# Mutating a minibinder against bacterial bifunctional protein PyrR

Target PyrR sequence: MPDSLLLDAAALSRALTRIAHEIVERNESGADVVLVGVQTGGVHLSQRLGKILSGLWSQPIPTGSLDVNMHRDDLGSQLAPTVHPTQMPGDITGKTVVLVDDVLFSGRTTRAALDALNDFGRPRRVQLAVLIDRGHRELPIKADFVGKKVPTRTNERVNVKLQEAEGVDGVWLVKHGNGSPA

Starting binder sequence: QFIYFDDPEFVERILRRRYKRVLRRGSSSYYRYFYATLKEMLKETTNKKIRRILRRFMRLVRRYL

Structure prediction before any mutation:
Amino acid sequence: MPDSLLLDAAALSRALTRIAHEIVERNESGADVVLVGVQTGGVHLSQRLGKILSGLWSQPIPTGSLDVNMHRDDLGSQLAPTVHPTQMPGDITGKTVVLVDDVLFSGRTTRAALDALNDFGRPRRVQLAVLIDRGHRELPIKADFVGKKVPTRTNERVNVKLQEAEGVDGVWLVKHGNGSPA
Amino acid sequence: QFIYFDDPEFVERILRRRYKRVLRRGSSSYYRYFYATLKEMLKETTNKKIRRILRRFMRLVRRYL
């Protein structure tokens, strides 16, 4: 069976633009906002959102990337992690951090990200932006900004592809998939 | 813009917290991942104090690999 297309490139672009406007609506200004992409699927998305937000707020928005693997409770079962060390714009104390990820599934990646952020300061608040919410939460975690909610079965995969890494923008549903996108 | 750690005291504090977490897990997967992370950080910094801190934590973890 071929993969089902959930978002084409135009729809993905519109979702990111809408998320950026929603972030602006919920924040007074960009002065205290930091975007943090969760490695690896969230990093390119956070960079794109940062560019859009910089335009909307007419100022640069600090952007970082966060490695959460040492904060996961299941690292041993992955067995082959490529290392992307955290890169942060500095102390996040008092900032509004917008965590950005590609897919929200169980919520365990978000919990690990919240835990990892504590190494870098105490943010005033943390908001969560995801391109896809595929359901199947195992923790009481909700995204503040969602590109698309997609009902899935647990054995399906949501593959997010981005121009920066895969050479194409799109989101596909893969039936009988093993695991979730990173 | 580019983000990097150039404050040795901040880096040491972060690494100490992560080292304690890795020890609590007690698993070779966490030791190996932490060691690999330290190696990658060495590639990205020229700060002599930070490099010394990174190498120190690499030695501490190596006994558990």

All structures and binding outcomes here came from computation, and none was measured.

## R25Q + Y30F

R25Q + Y30F would probably have compromised binding relative to the starting binder, which remained the working design. Binder Tyr30, in helix 2, had packed against target Met70 and Leu75 and hydrogen-bonded to the Arg72 backbone, while binder Arg25 only grazed the target. The mutant could not be placed reliably. Phenylalanine lacks tyrosine's hydroxyl, so a lost hydrogen bond may have contributed.

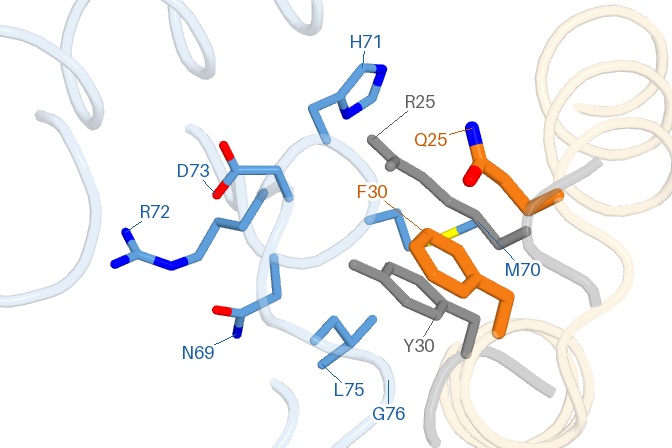
Y30F and R25Q near target Met70, Arg72 and Leu75, with old side chains gray, new ones orange and target residues blue. Each close-up shows one of several predicted models, with close polar atoms joined by dashes; a bond that most other predictions lack is treated as absent in the text.

## I3V + F5D + R25H + Y30R

In predicted binding, I3V + F5D + R25H + Y30R was a large step backward, and was discarded. In the binder's N-terminal loop, Ile3 had lain against target Thr63, Gly64, Gln87 and Met88, and Phe5 against Thr86 and Phe120. The mutant shrank one, charged the other and removed the Tyr30 ring. Its position was too uncertain to separate these effects.

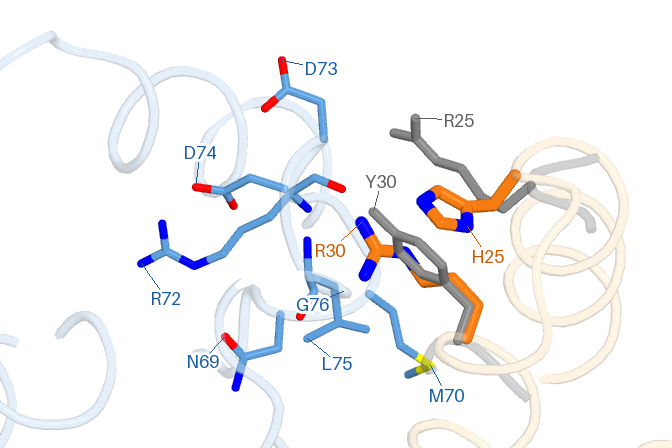
Y30R and R25H, overlaid on the earlier design's pose, near target Met70, Arg72 and Leu75.

## I3Y + R18L

In silico, I3Y + R18L raised affinity greatly, and this mutant became the working design. Binder Tyr3 packed against target Gln87 and formed a backbone-to-backbone hydrogen bond with Met88. In helix 1, Leu18 gave up arginine's salt bridge to target Asp119 but kept contact with Met70, which binder Val22 and Thr37 now also touched. Binder Tyr4 replaced Phe5 against target Phe120. Closer nonpolar packing around Met70 may have helped, though neither mutation was tested alone.

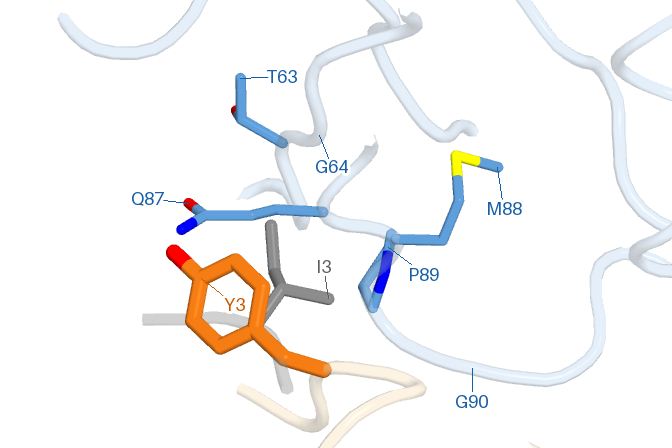
I3Y beside target Gln87, Met88 and Pro89.

## Y3L + F10I + I14Q

With Y3L + F10I + I14Q, computed affinity fell sharply, so the working design stood. Binder Leu3 lost the bond to target Met88 and only brushed Pro89. In helix 1, Ile10 lost phenylalanine's contact with target Phe120, while the polar Gln14 kept Phe120 but lost Asp119. Binder Val22 also left Met70, suggesting a loosening that spread along the helix.

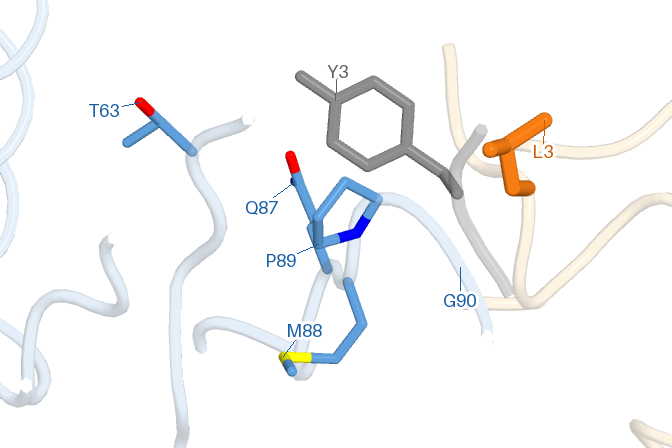
Y3L beside target Gln87, Met88 and Pro89.

## Y30W + Y33F

Modelled binding by Y30W + Y33F trailed far behind the working design, and the pair was dropped. Binder Tyr33, in helix 2, had hydrogen-bonded to target Asp67 and Asn69 and packed against Met70, Leu75, Pro81 and Val83. The mutant had no dependable pose. Both positions stayed aromatic but lost their hydroxyls, suggesting that a ring alone was insufficient, although tryptophan's bulk could also have interfered.

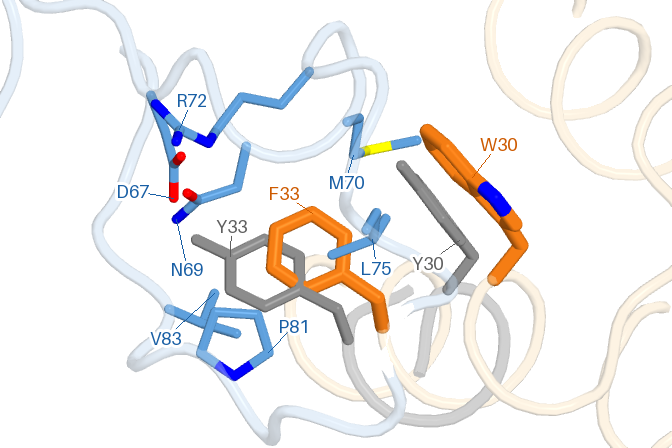
Y33F and Y30W near target Asp67, Asn69, Met70 and Leu75.

## F2N + Y3K

F2N + Y3K would probably have weakened binding, and was not kept. Binder Asn2 reached target Gln87 and hydrogen-bonded to the backbone of Met88, which Phe2 had only skimmed. Lys3 retained the backbone bond to Met88 but packed against Pro89 instead of Gln87. Binder Tyr33 lost target Pro81, yet the contacts offered no clear explanation overall.

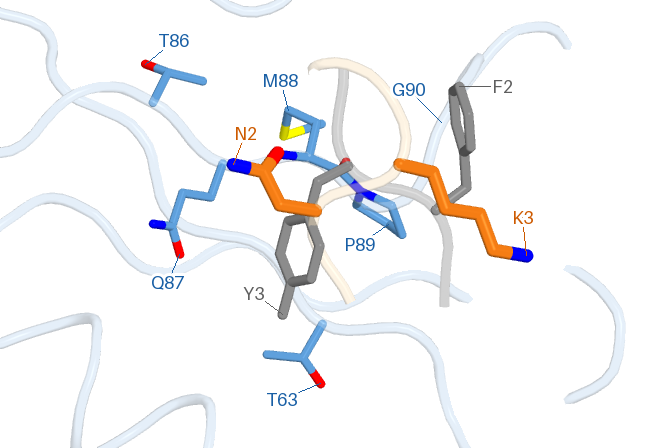
Y3K and F2N beside target Gln87, Met88 and Pro89.

## F10V + L18K

For predicted binding, F10V + L18K was neither a gain nor a loss, and the working design stayed. Binder Lys18 kept target Met70, hydrogen-bonded to His71 and formed a salt bridge with Asp119, as did binder Arg21. Meanwhile, Val10 lost target Phe120 and binder Tyr3 lost its Met88 bond. The new polar contacts may have offset these losses.

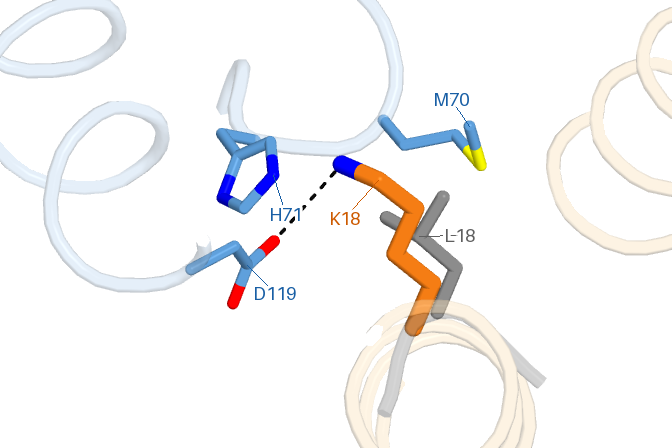
L18K among target Met70, His71 and Asp119.

## R21I + Y33P + A36G + E40D

In silico, R21I + Y33P + A36G + E40D lowered affinity steeply, and was rejected. No trustworthy pose emerged. The mutant removed binder Arg21, which had hydrogen-bonded to target His71, along with the Tyr33 ring, and shortened binder Glu40, which had lain against target Pro85. Proline and glycine may also have destabilized helix 2.

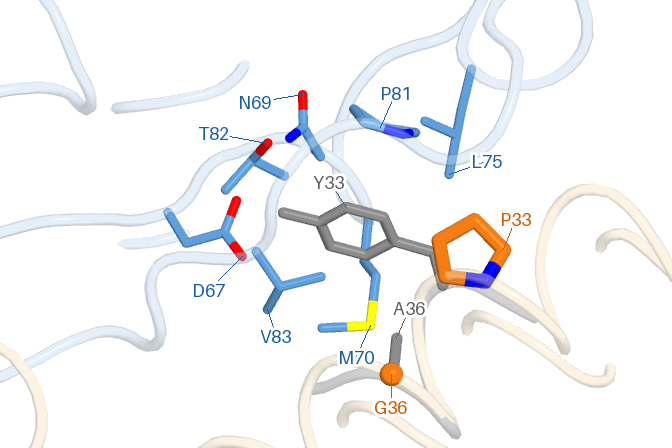
Y33P and A36G, overlaid on the earlier design's pose, near target Asp67, Asn69 and Val83.

## F10L + I14V + K39Q + E44R

With F10L + I14V + K39Q + E44R, predicted affinity rose, giving a new working design. Binder Leu10 packed against target Gly90 instead of Phe120, and Val14 retained Asp119 and Phe120. In helix 2, Arg44 reached target Pro85, while position 39 still made no lasting contact. Binder Arg13 gained a salt bridge to target Asp91, and binder Arg17 met Asp119. Smaller helix 1 side chains may have let these arginines approach the acidic residues.

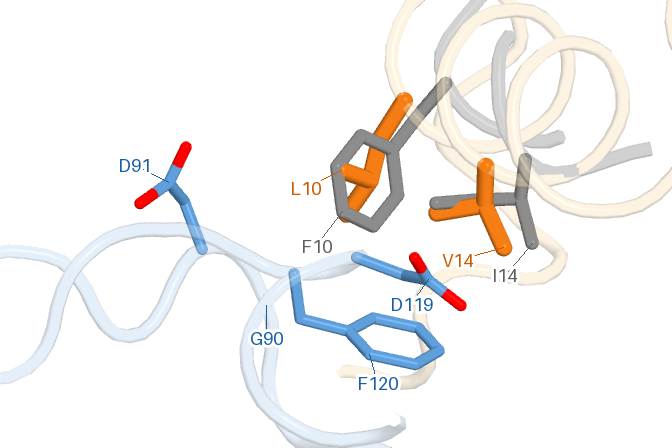
I14V and F10L near target Gly90, Asp91, Asp119 and Phe120.

## R21A + S29F + A36V

Computed binding by R21A + S29F + A36V fell far short of the working design, which was retained. Binder Phe29 and Val36 added packing against target Leu75 and Val83, respectively. However, Ala21 could not reach target His71, binder Arg25 lost its hydrogen bond to the target Asp73 backbone, and binder Tyr33 lost Leu75. The added bulk apparently failed to compensate.

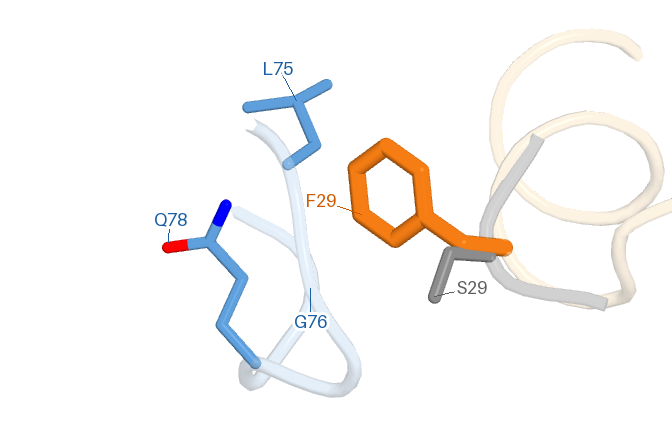
S29F beside target Leu75, Gly76 and Gln78.

## R13T + V22I + S29R

R13T + V22I + S29R would probably have impaired binding severely, and was set aside. Binder Thr13 lost the salt bridge to target Asp91, Ile22 scarcely reached Met70 despite being larger, and Arg29 packed against Gly76. Binder Arg17 traded its salt bridge with target Asp119 for a backbone hydrogen bond, and Arg25 again lost its bond to Asp73. Weaker charge pairing was one plausible cause.

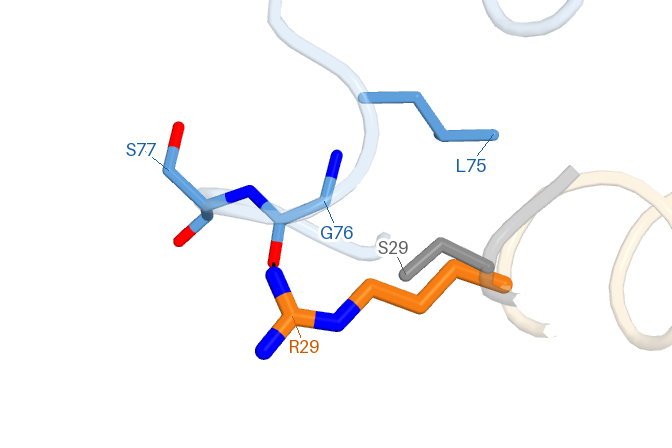
S29R beside target Leu75, Gly76 and Ser77.

## Y3D + L10F + L18A + A36G

In modelled binding, Y3D + L10F + L18A + A36G was a major setback, and was abandoned. The binder lost the Tyr3 ring that had met target Gln87 and most of the Leu18 side chain that had met Met70. Position 10 grew beside target Gly90, and glycine entered helix 2. Without a credible pose, the cause remained unresolved.

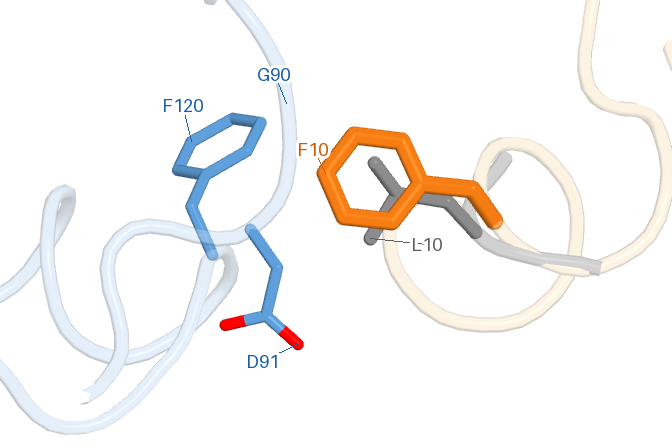
L10F near target Gly90, Asp91 and Phe120.

## F5Y + Y33R

In silico, F5Y + Y33R cut affinity sharply, leaving the working design unchanged. Binder Tyr5 packed against target Gln87. Arg33 formed a salt bridge with target Asp67 but lost the Asn69 hydrogen bond and the packing against Leu75 and Pro81. Binder Arg21 and Arg25 also lost their hydrogen bonds. A flexible, charged side chain seemed a poor substitute for tyrosine at this partly nonpolar site.

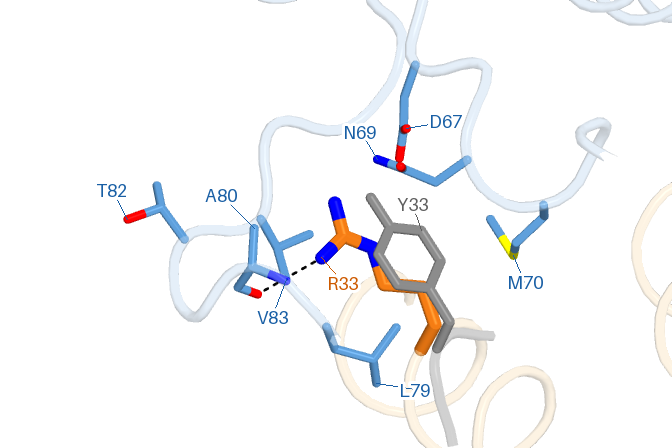
Y33R among target Asp67, Asn69, Met70 and Val83.

## R21Q + Y30M

With R21Q + Y30M, expected affinity dropped greatly, and the pair was not adopted. The mutant could not be positioned with confidence. Binder Gln21 was shorter than the arginine that had met target His71. Met30 could in principle still pack against target Met70 and Leu75, but had no hydroxyl to offer the Arg72 backbone.

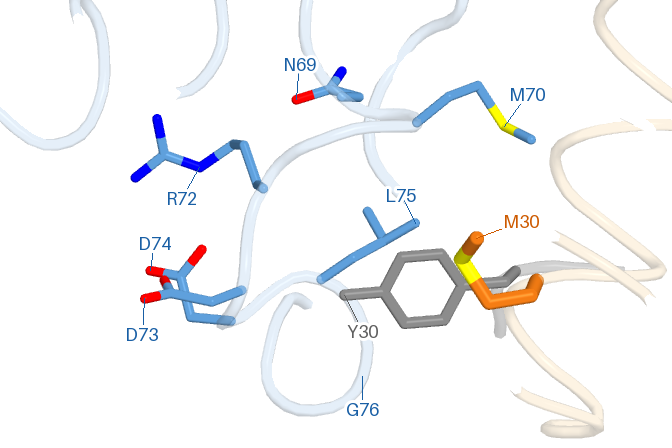
Y30M near target Met70, Arg72 and Leu75.

## Y3K + F5E + S27E

Predicted binding by Y3K + F5E + S27E surpassed that of the working design, and these mutations were kept. Binder Glu5 packed against target Gln87 and hydrogen-bonded to the Met88 backbone, while Lys3 made only glancing contact and Glu27 none that lasted. Binder Gln1 and Ser29 gained hydrogen bonds to the backbones of target Asp91 and Gly76, respectively. Y3K had also appeared in a weaker mutant, so the outcome apparently depended on its accompanying mutations.

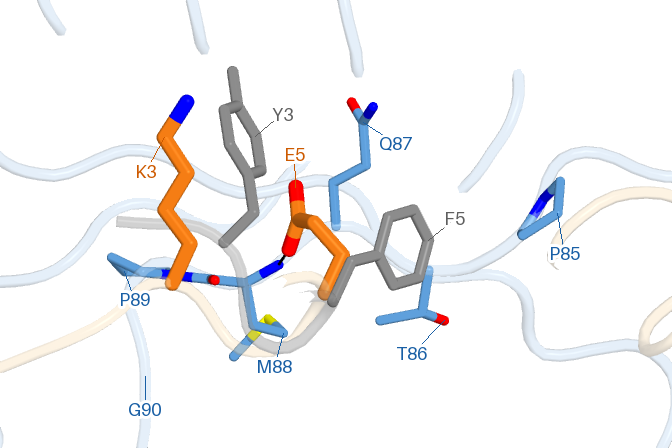
F5E and Y3K beside target Gln87, Met88 and Pro89.

## The resulting design

This last mutant was the best overall, with a confidently modelled interface and far stronger predicted binding than the start. It carried I3K + F5E + F10L + I14V + R18L + S27E + K39Q + E44R.

Final binder sequence: QFKYEDDPELVERVLRRLYKRVLRRGESSYYRYFYATLQEMLKRTTNKKIRRILRRFMRLVRRYL

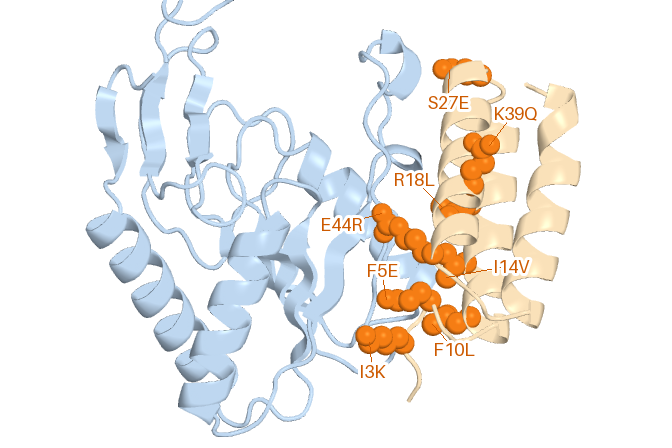
The final complex, with the target pale blue, the binder pale orange and side chains that differ from the start as orange spheres.

## What PyrR wants from a binder

The predictions favored nonpolar packing around target Met70, supplied by binder Leu18, Val22, Tyr30, Phe34 and Thr37. They favored tyrosine at binder positions 30 and 33, combining packing with hydrogen bonds to the target Arg72 backbone and to Asp67 and Asn69. Binder arginines 13, 17, 21 and 25 suited target Asp91, Asp119, His71 and Asp73, respectively.

Medium-sized aliphatic residues at binder positions 10 and 14 fitted near target Gly90 and Phe120, and long side chains at 40, 41 and 44 covered Pro85. The N-terminal loop allowed more variety, with Tyr4 and Glu5 finally bonding to the target Met88 backbone.

The predictions disfavored replacing binder Tyr30, Tyr33 or Arg21, enlarging Ser29, and putting proline or glycine in helix 2. Each was tested only alongside other mutations, so these cautions remained inferences.